Notebook: replacements in a nanobody against an acylphosphatase

The target is an acylphosphatase from Agarivorans, a small enzyme of the family that hydrolyses acyl phosphates; the chain used here may be one domain of a longer protein. The binder is a nanobody of 117 residues. Both chains are numbered sequentially from their first residue, so the nanobody numbers don't follow an antibody scheme.

Target sequence: MFCLKALAKGKVQGVGYRYHTQLKALKLDLVGYAKNLDSGDVEVVAEGEEAKLLELLSHLHQASPYAAVQEVKTLKMLPIEQLSYSGFNTY

Starting nanobody: EVQLVESGGGLVQPGGSLRLSCVGSGRASVSGSAGWYRQAPGQEPEFLARILLGGLILYADSVKGRFTISRDLAKSTVYLQMDYLKPEDTAVYYCNAYNYDTKESAWGQGTQVTVSS

This is the structural model for those sequences.
Amino acid sequence: MFCLKALAKGKVQGVGYRYHTQLKALKLDLVGYAKNLDSGDVEVVAEGEEAKLLELLSHLHQASPYAAVQEVKTLKMLPIEQLSYSGFNTY
Amino acid sequence: EVQLVESGGGLVQPGGSLRLSCVGSGRASVSGSAGWYRQAPGQEPEFLARILLGGLILYADSVKGRFTISRDLAKSTVYLQMDYLKPEDTAVYYCNAYNYDTKESAWGQGTQVTVSS
Repeated sequence: MFCLKALAKGKVQGVGYRYHTQLKALKLDLVGYAKNLDSGDVEVVAEGEEAKLLELLSHLHQASPYAAVQEVKTLKMLPIEQLSYSGFNTY
Repeated sequence: EVQLVESGGGLVQPGGSLRLSCVGSGRASVSGSAGWYRQAPGQEPEFLARILLGGLILYADSVKGRFTISRDLAKSTVYLQMDYLKPEDTAVYYCNAYNYDTKESAWGQGTQVTVSS
């Protein structure tokens, strides 16, 4: 299992980005969260199977039809031994 | 004791190319899942590329079209070909390999890439 931490930059707050990210993560059986940051970015942390995390990462570039995503930075993609979350939440 | 060894880093001018190598030895296997990461001073580590057991390859958006990951299982080596290098690519580059059977990963010690005129 892996832990992905990504930072979505651009017009990503107030445009349904976290909700669409949550929906995709749940379909992929991933746990974690999508959180609005004070910088205007969205932080996404997801844990689960490596291939599913990479699908989520690809999705983050167009997660919402109303978002204008400039960049998705992958900050962490690290192996883990156990899950740290029990669902996928927005903050 | 290091189980993965990166090499091929160095100083290169903007627009130049480098090919990084990551050799697995001992108990470190690159036949499972392997990938490349980088970290610049004062910044968080960044995912670059990964090649999975079945040969699926994924790239971070920041390096698509410029970086190419490949693997030679006979040599126990994973490569990162880096083209059209920019000063922003300056970092220490790390290789990671993950073994699906043992559920363990290994990291190399890193190789420095500096892009400067």

The site combines a helix carrying the target's Glu50, Leu54 and Leu57 with a strand running through its Lys73, Thr74, Lys76, Met77, Leu78 and Pro79. The target's Met1 and Phe2 lie close by. The surface is thus largely greasy, with a negative charge at Glu50 and positive charges at the lysines.

In the starting model, the binder's Arg50 forms a salt bridge with the target's Glu50 and rests on its Phe2. The binder's Ser33 and Tyr100 hydrogen-bond to the same glutamate. Binder Leu52 covers Leu54, binder Tyr98 lies on Phe2, and framework residues Tyr37 and Phe47 cover Met77.

All structures here are modelled, and each effect comes from comparing the interface scores predicted for two designs; nothing is measured. Each mutant is compared with the template, the best design so far.

1. Ser105Asn. Position 105 is in CDR3, where the template's serine makes only marginal contact with the target's Pro79. Computed binding goes up, and the mutant becomes the template. Asn105 now lies against Pro79. The likely reason is size: asparagine is longer than serine, so it can cover more of the proline while staying polar.

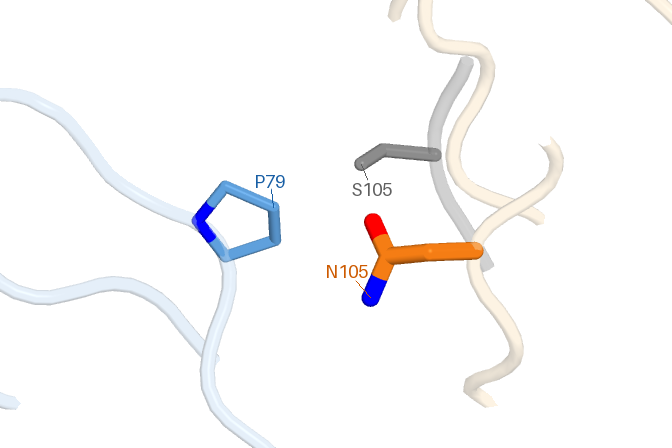
Close-up of Ser105Asn with the target's Pro79; the old side chain is gray, the new one orange and the target's residues blue. These views use one predicted model apiece and draw its polar contacts as dashes; the discussion ignores those that don't recur across predictions.

2. Arg50Met + Asn96Phe + Tyr98Asn. In the template, Arg50 (CDR2) pairs with the target's Glu50 and rests on Phe2, Asn96 (CDR3) just reaches Pro79, and Tyr98 (CDR3) lies on Phe2 and hydrogen-bonds to the backbone of Met1. The mutant is inferior by the score, and the template stays. Met50 still touches Phe2 but has no charge to offer Glu50. Phe96 gains Phe2 and Pro79, while Asn98 holds nothing steadily. The lost salt bridge and aromatic contact probably outweigh the added grease, though the three effects can't be separated.

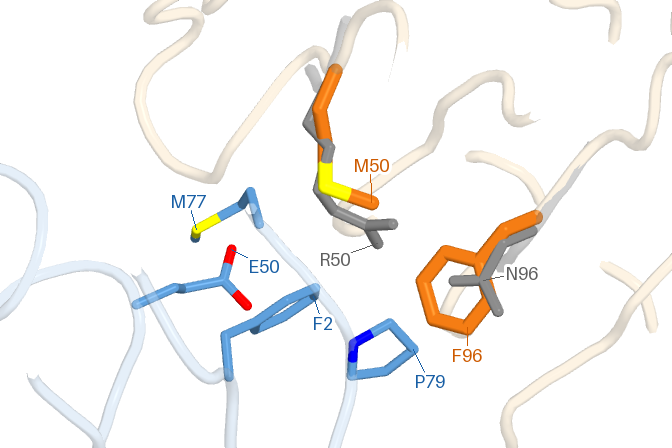
Close-up of Arg50Met and Asn96Phe with the target's Phe2, Glu50, Met77 and Pro79.

3. Arg50Tyr + Leu58Tyr. Both positions are in CDR2. Arg50 holds the target's Glu50 and Phe2, and Leu58 covers its Met77. The modelled interface deteriorates badly, and the template is kept. The model finds no dependable placement for this mutant, so no new contacts can be read. Tyrosine at 50 could still stack on Phe2, but it lacks the positive charge that suits Glu50, which is a plausible part of the loss.

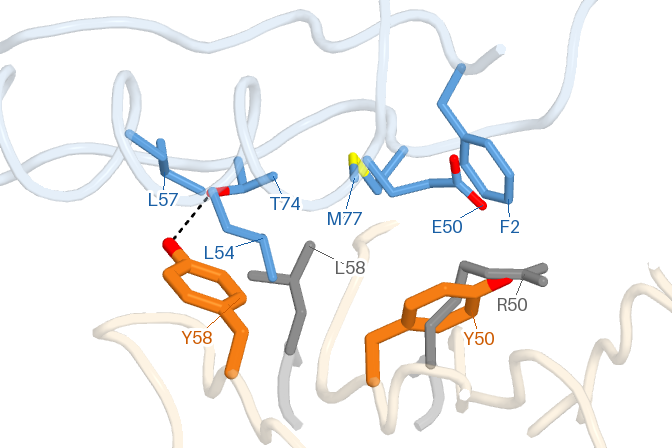
Close-up of Arg50Tyr and Leu58Tyr with the target's Phe2, Glu50, Leu54, Leu57, Thr74 and Met77.

4. Arg50Phe + Tyr98Val + Tyr100Ser. The template's Arg50 bridges to the target's Glu50, Tyr98 engages Met1 and Phe2, and Tyr100 (CDR3) hydrogen-bonds to Glu50. The mutant is expected to reduce affinity strongly, so the template doesn't change. Its pose is again too uncertain to interpret. Three anchoring side chains go at once, among them the only positive charge facing Glu50; which loss matters most is unknown.

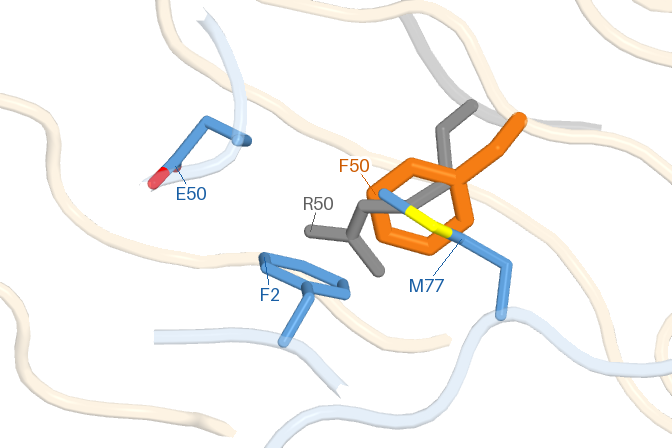
Close-up of Arg50Phe with the target's Phe2, Glu50 and Met77.

5. Tyr98Glu. This single replacement takes away the CDR3 tyrosine that lies on the target's Phe2 and hydrogen-bonds to the backbone of Met1. Computed binding goes down by a large margin, and the template stands. No reliable pose emerges. Glutamate is charged and has no ring, so it is presumably a poor partner for the greasy face of Phe2. Because nothing else differs, the loss belongs to this position.

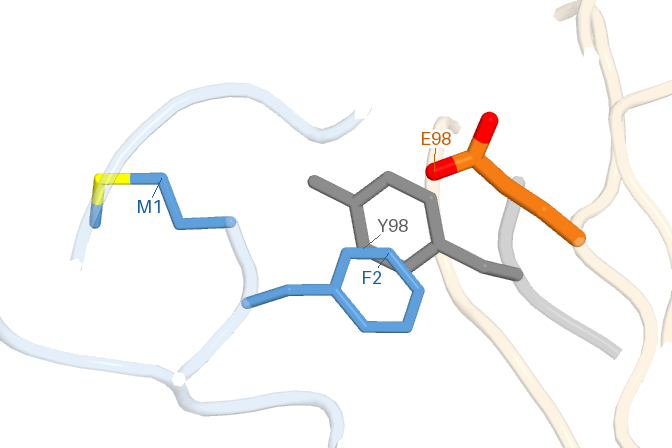
Close-up of Tyr98Glu with the target's Met1 and Phe2.

6. Leu56Ile + Tyr98Ile. Leu56 (CDR2) has a slight contact with the target's Leu54; Tyr98 has its usual places on Met1 and Phe2. By the score the mutant is inferior, and it isn't carried forward. Its placement is unclear. Isoleucine at 98 is greasy but has neither ring nor hydroxyl, so it can't reproduce both of tyrosine's contacts. That may explain the drop, although the change at 56 could contribute.

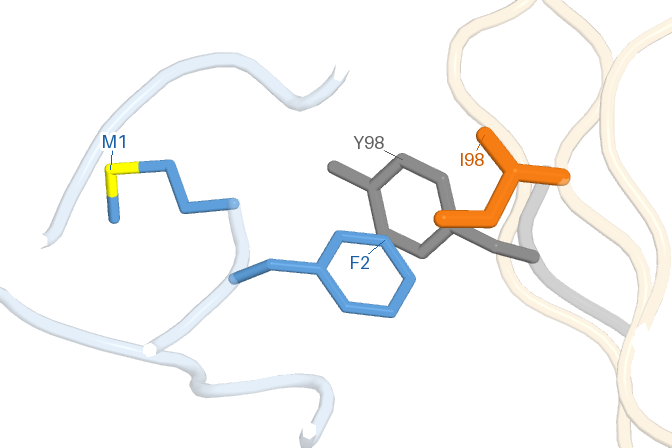
Close-up of Tyr98Ile with the target's Met1 and Phe2.

7. Ser33Thr + Leu52Phe + Tyr59Phe. Ser33 (CDR1) hydrogen-bonds to the target's Glu50, Leu52 (CDR2) covers Glu50 and Leu54, and Tyr59 (CDR2) only grazes Thr74. The modelled interface deteriorates, and the template remains. Thr33 turns to Phe2, Phe52 shifts to Met77, and Phe59 has no steady contact. Elsewhere, Arg50 loses its salt bridge and Tyr98 its hydrogen bond, while Leu58 gains Leu57. The larger side chains may disturb the polar contacts around Glu50; the set doesn't show which one is responsible.

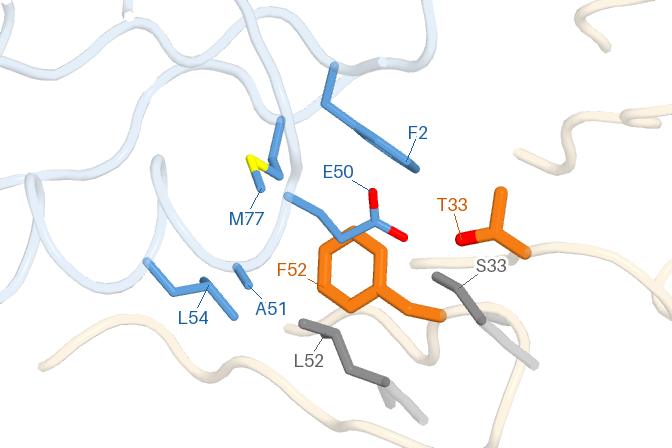
Close-up of Ser33Thr and Leu52Phe with the target's Phe2, Glu50, Ala51, Leu54 and Met77.

8. Tyr59Thr + Tyr98Val + Tyr100His. The old tyrosines graze the target's Thr74, hold Met1 and Phe2, and hydrogen-bond to Glu50, respectively. This mutant is expected to reduce affinity, and the template is retained. Val98 still touches Phe2 but can't make a side-chain hydrogen bond to Met1. Thr59 and His100 find no steady partner. Loss of polar contacts is the likely theme, with no way to divide it among the three.

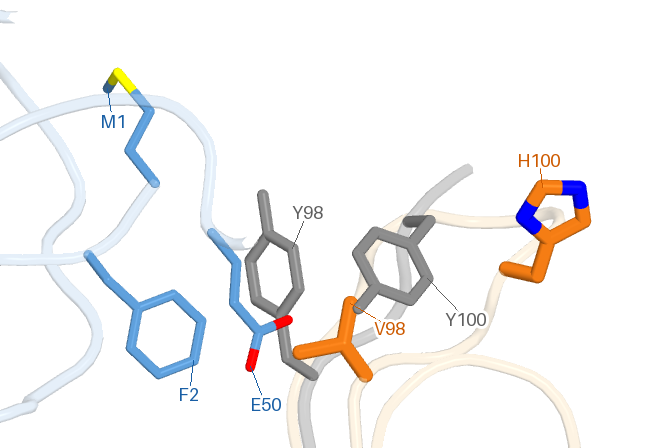
Close-up of Tyr98Val and Tyr100His with the target's Met1, Phe2 and Glu50.

9. Leu52Ile. The template's Leu52 sits in CDR2 against the target's Glu50 and Leu54. The score is practically unchanged, and the template stays. Ile52 keeps Leu54 but gives up Glu50, while the binder's Leu58 picks up Leu57. Leucine and isoleucine are equally greasy and equal in size, which probably explains why the exchange costs so little.

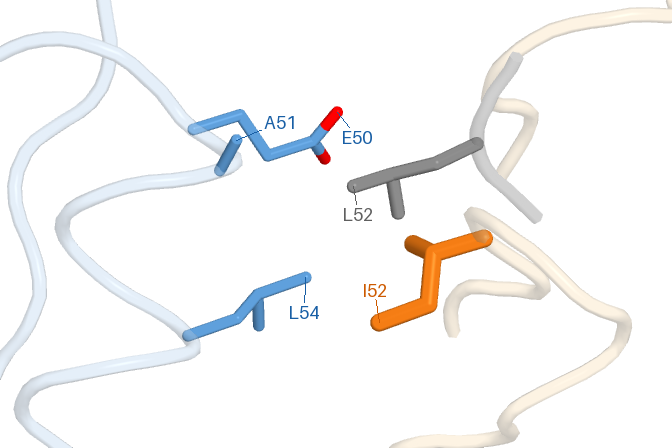
Close-up of Leu52Ile with the target's Glu50, Ala51 and Leu54.

10. Leu56Phe + Tyr100Arg + Glu104Arg. Leu56 has a slight contact with the target's Leu54, Tyr100 hydrogen-bonds to Glu50, and Glu104 (CDR3) has no steady contact. The mutant is superior by the score and becomes the new template. Curiously, none of the three new side chains has a steady contact, and Tyr98 loses its bond to Met1. The gains lie elsewhere: Leu53 rests on the target's Glu50 and hydrogen-bonds to it through its own backbone, and Asp61 forms a salt bridge with Lys73. The contacts don't show how the replacements bring this about, so the credit stays with the set.

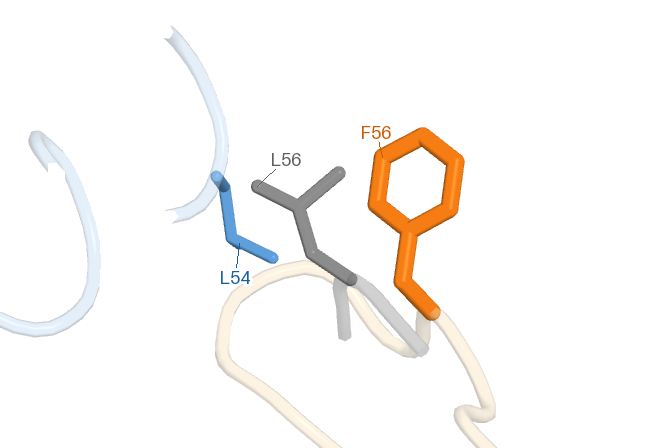
Close-up of Leu56Phe with the target's Leu54.

11. Leu53Val + Tyr98Trp + Asn105Ser. In the new template, Leu53 (CDR2) contacts the target's Glu50, Tyr98 lies on Phe2, and Asn105 covers Pro79. Computed binding goes down sharply, and the mutant is dropped. Ser105 still reaches Pro79, but Val53 and Trp98 hold nothing steadily. Leu58 also leaves Thr74 and Met77, and Tyr37 trades Pro79 for Met77. Tryptophan is bulkier than tyrosine and may not fit the same place on Phe2, but the drop belongs to all three together.

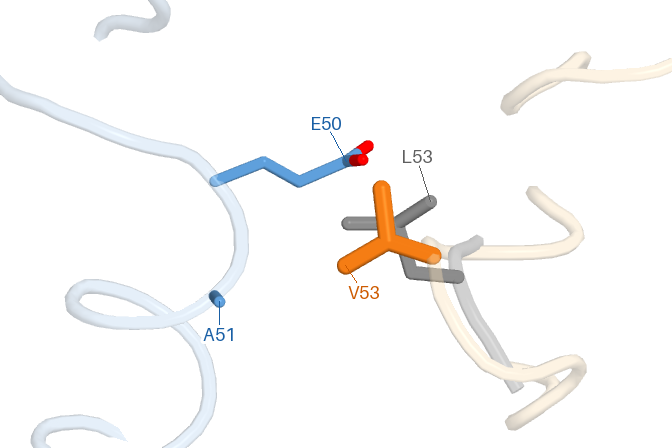
Close-up of Leu53Val with the target's Glu50 and Ala51.

12. Arg50Trp. Here the CDR2 arginine, with its salt bridge to the target's Glu50 and its contact with Phe2, is replaced alone. The modelled interface deteriorates greatly, and the template is unchanged. No trustworthy pose is available. Tryptophan offers a broad aromatic surface but no positive charge, so the unanswered charge of Glu50 is the likeliest reason. This time the loss can be assigned to position 50.

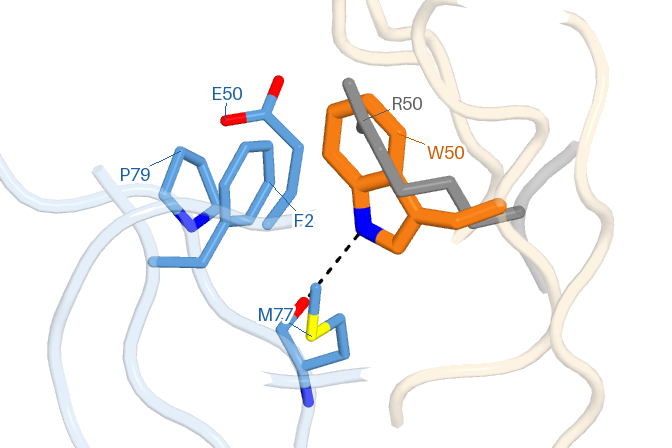
Close-up of Arg50Trp with the target's Phe2, Glu50, Met77 and Pro79.

13. Arg50Pro + Asn96Tyr. Arg50 has the same two partners, the target's Glu50 and Phe2, and Asn96 is at the edge of Pro79. The mutant is far inferior by the score, and the template holds. Pro50 moves to Met77, and Tyr96 does cover Pro79. Ser33 gains Phe2 and Phe47 gains Leu75 and Leu78, but Tyr37 loses Met77's backbone and Pro79, and Leu52 loses Glu50. The new greasy contacts apparently don't make up for the missing charge pair.

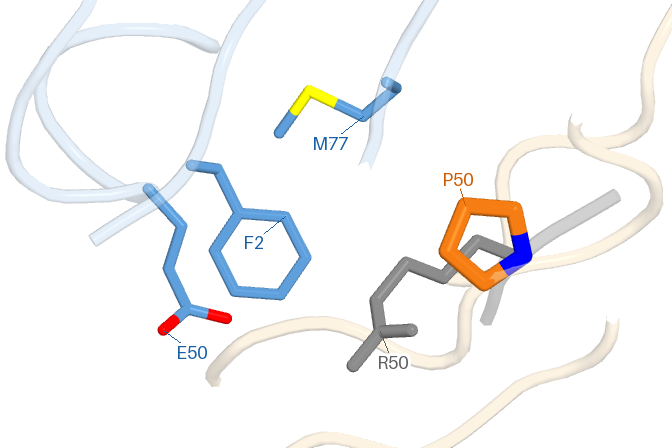
Close-up of Arg50Pro with the target's Phe2, Glu50 and Met77.

14. Ala34Thr + Leu52Ile. Ala34 (CDR1) has no steady target contact; Leu52 covers the target's Glu50 and Leu54. The mutant is expected to enhance affinity and is carried forward as the template. Ile52 keeps both partners, and Thr34 still touches nothing steadily. Tyr98 regains its hydrogen bond to the backbone of Met1, while Leu53 lets go of Glu50. The recovered bond may help. Leu52Ile alone made no real difference on an earlier template, but Ala34Thr isn't tested alone, so the gain belongs to the pair.

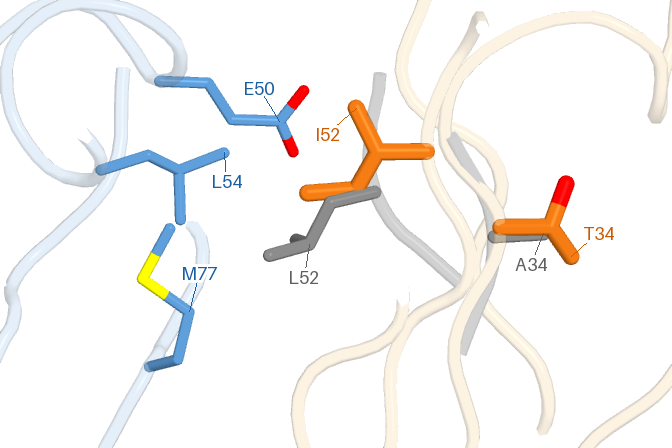
Close-up of Ala34Thr and Leu52Ile with the target's Glu50, Leu54 and Met77.

15. Tyr59Gly. Tyr59, in CDR2, just brushes the target's Thr74. Computed binding hardly moves, and the template is kept. Gly59 has the same faint contact. The tyrosine side chain was evidently contributing little here, so removing it costs little.

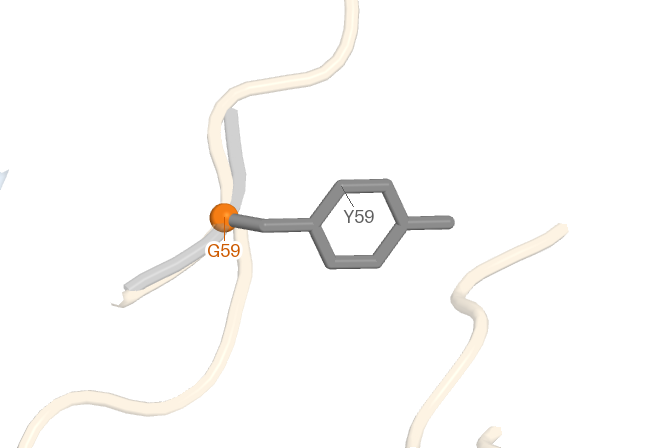
Close-up of Tyr59Gly; no target residue is close enough to be drawn.

16. Thr102Val. Thr102 is in CDR3 and has no steady contact with the target. The modelled interface deteriorates, and the template stays. Val102 has no contact either, but Tyr98 loses its hydrogen bond to the backbone of Met1. Valine is close to threonine in size but lacks the hydroxyl, so a lost polar interaction within the binder may unsettle the loop; the target contacts alone can't confirm this.

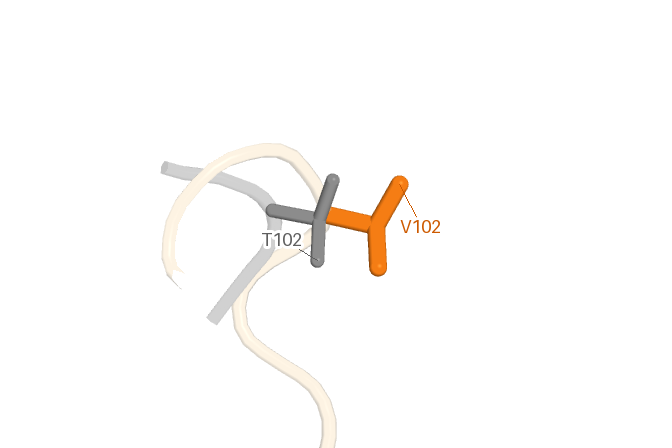
Close-up of Thr102Val; no target residue is close enough to be drawn.

17. Ser33Arg + Arg50His + Tyr59Asp. Ser33 hydrogen-bonds to the target's Glu50, Arg50 forms a salt bridge with it, and Tyr59 grazes Thr74. Computed binding falls steeply, and the mutant is rejected. Its pose can't be relied on. Histidine is shorter than arginine and mostly uncharged near neutral pH, so it is a weaker partner for Glu50. Arg33 brings a charge of its own but evidently doesn't compensate.

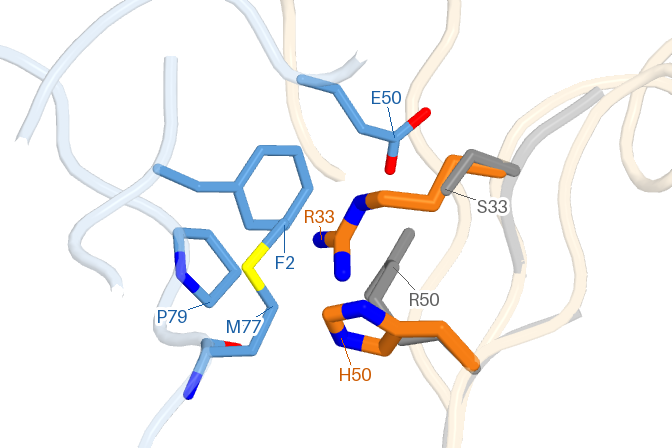
Close-up of Ser33Arg and Arg50His, laid onto the earlier design's pose, with the target's Phe2, Glu50, Met77 and Pro79.

18. Ser33Ala + Phe56Leu. In the template, Ser33 hydrogen-bonds to the target's Glu50, and Phe56 now lies on Leu54. The mutant is much inferior by the score, and the template stands. No clear placement is predicted. Alanine can't make the serine's side-chain hydrogen bond, and leucine offers less surface than phenylalanine. Either loss could matter, and the pair doesn't tell them apart.

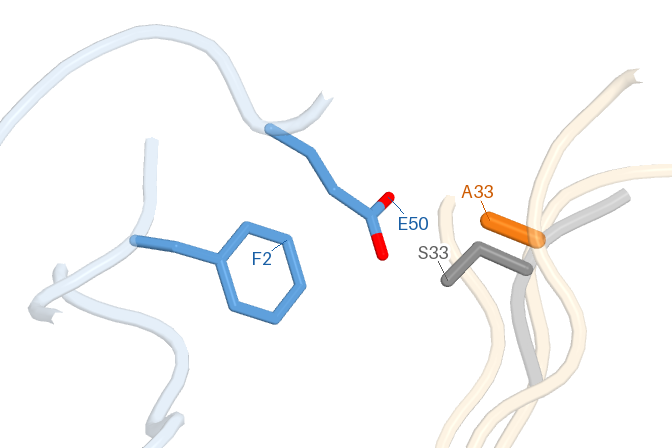
Close-up of Ser33Ala with the target's Phe2 and Glu50.

19. Tyr59Ser + Asn105Leu. Tyr59 brushes the target's Thr74, while Asn105 covers Pro79 and hydrogen-bonds to Glu81. The mutant is expected to reduce affinity by a wide margin, and the template is retained. The new pose is unresolved. Leucine can't hydrogen-bond to Glu81 through its side chain, which is the probable weak point, since Tyr59Gly was harmless on this same template.

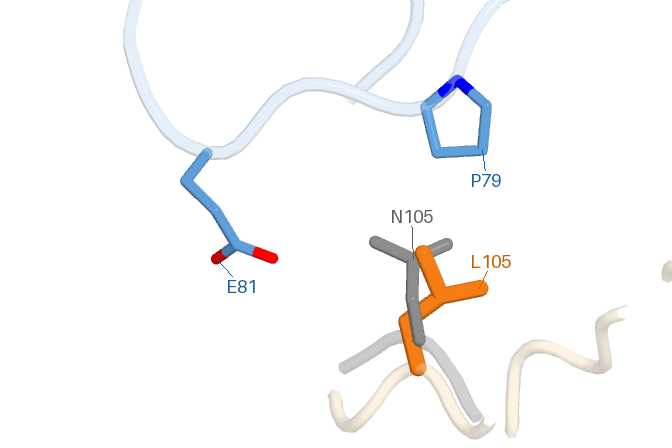
Close-up of Asn105Leu, laid onto the earlier design's pose, with the target's Pro79 and Glu81.

The best design overall is therefore the mutant from paragraph 14. It differs from the start by Ala34Thr, Leu52Ile, Leu56Phe, Tyr100Arg, Glu104Arg and Ser105Asn, and it is far superior to the start by the score, with a confidently predicted interface.

Final nanobody: EVQLVESGGGLVQPGGSLRLSCVGSGRASVSGSTGWYRQAPGQEPEFLARIILGGFILYADSVKGRFTISRDLAKSTVYLQMDYLKPEDTAVYYCNAYNRDTKRNAWGQGTQVTVSS

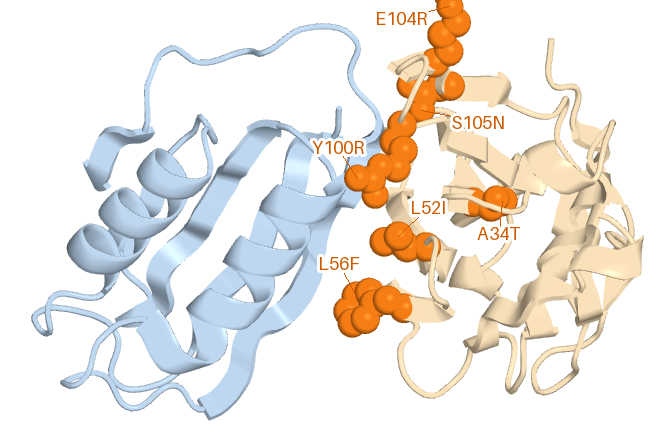
The whole final complex, with the target pale blue, the binder pale orange, and the side chains that differ from the start as orange spheres.

What this target wants from a binder, as far as the predictions favor

The firmest demand is a positive charge facing the target's Glu50. Binder Arg50 supplies it and also rests on Phe2. Methionine, tyrosine, phenylalanine, tryptophan, proline and histidine all come out worse there, and tryptophan does so alone. Ser33 adds a hydrogen bond to Glu50; threonine, arginine and alanine all appear in losing sets, so a small hydroxyl side chain looks best, though none was tested singly.

Position 98 wants tyrosine, whose ring lies on Phe2 and whose side chain bonds to the backbone of Met1. Glutamate alone is very costly, and asparagine, valine, isoleucine and tryptophan all sit in losing sets. Thr102 is worth keeping although it doesn't touch the target.

Over the helix, position 52 accepts leucine or isoleucine, and phenylalanine there belongs to a losing set. Phenylalanine at 56 covers Leu54 in the final model, but its benefit was never isolated. Along the strand, Tyr37, Phe47 and Leu58 supply greasy cover, and Asp61 pairs with Lys73 despite sitting near the like-charged Glu71. Asparagine at 105 suits Pro79 and Glu81: it beats serine in a direct test, and leucine fails in a pair.

Position 59 is tolerant, since even glycine is neutral. Arginines at 100 and 104 come with a gain, but only as part of a set. Above all, the predictions advise against trading the charge at 50 or the tyrosine at 98 for extra greasy surface.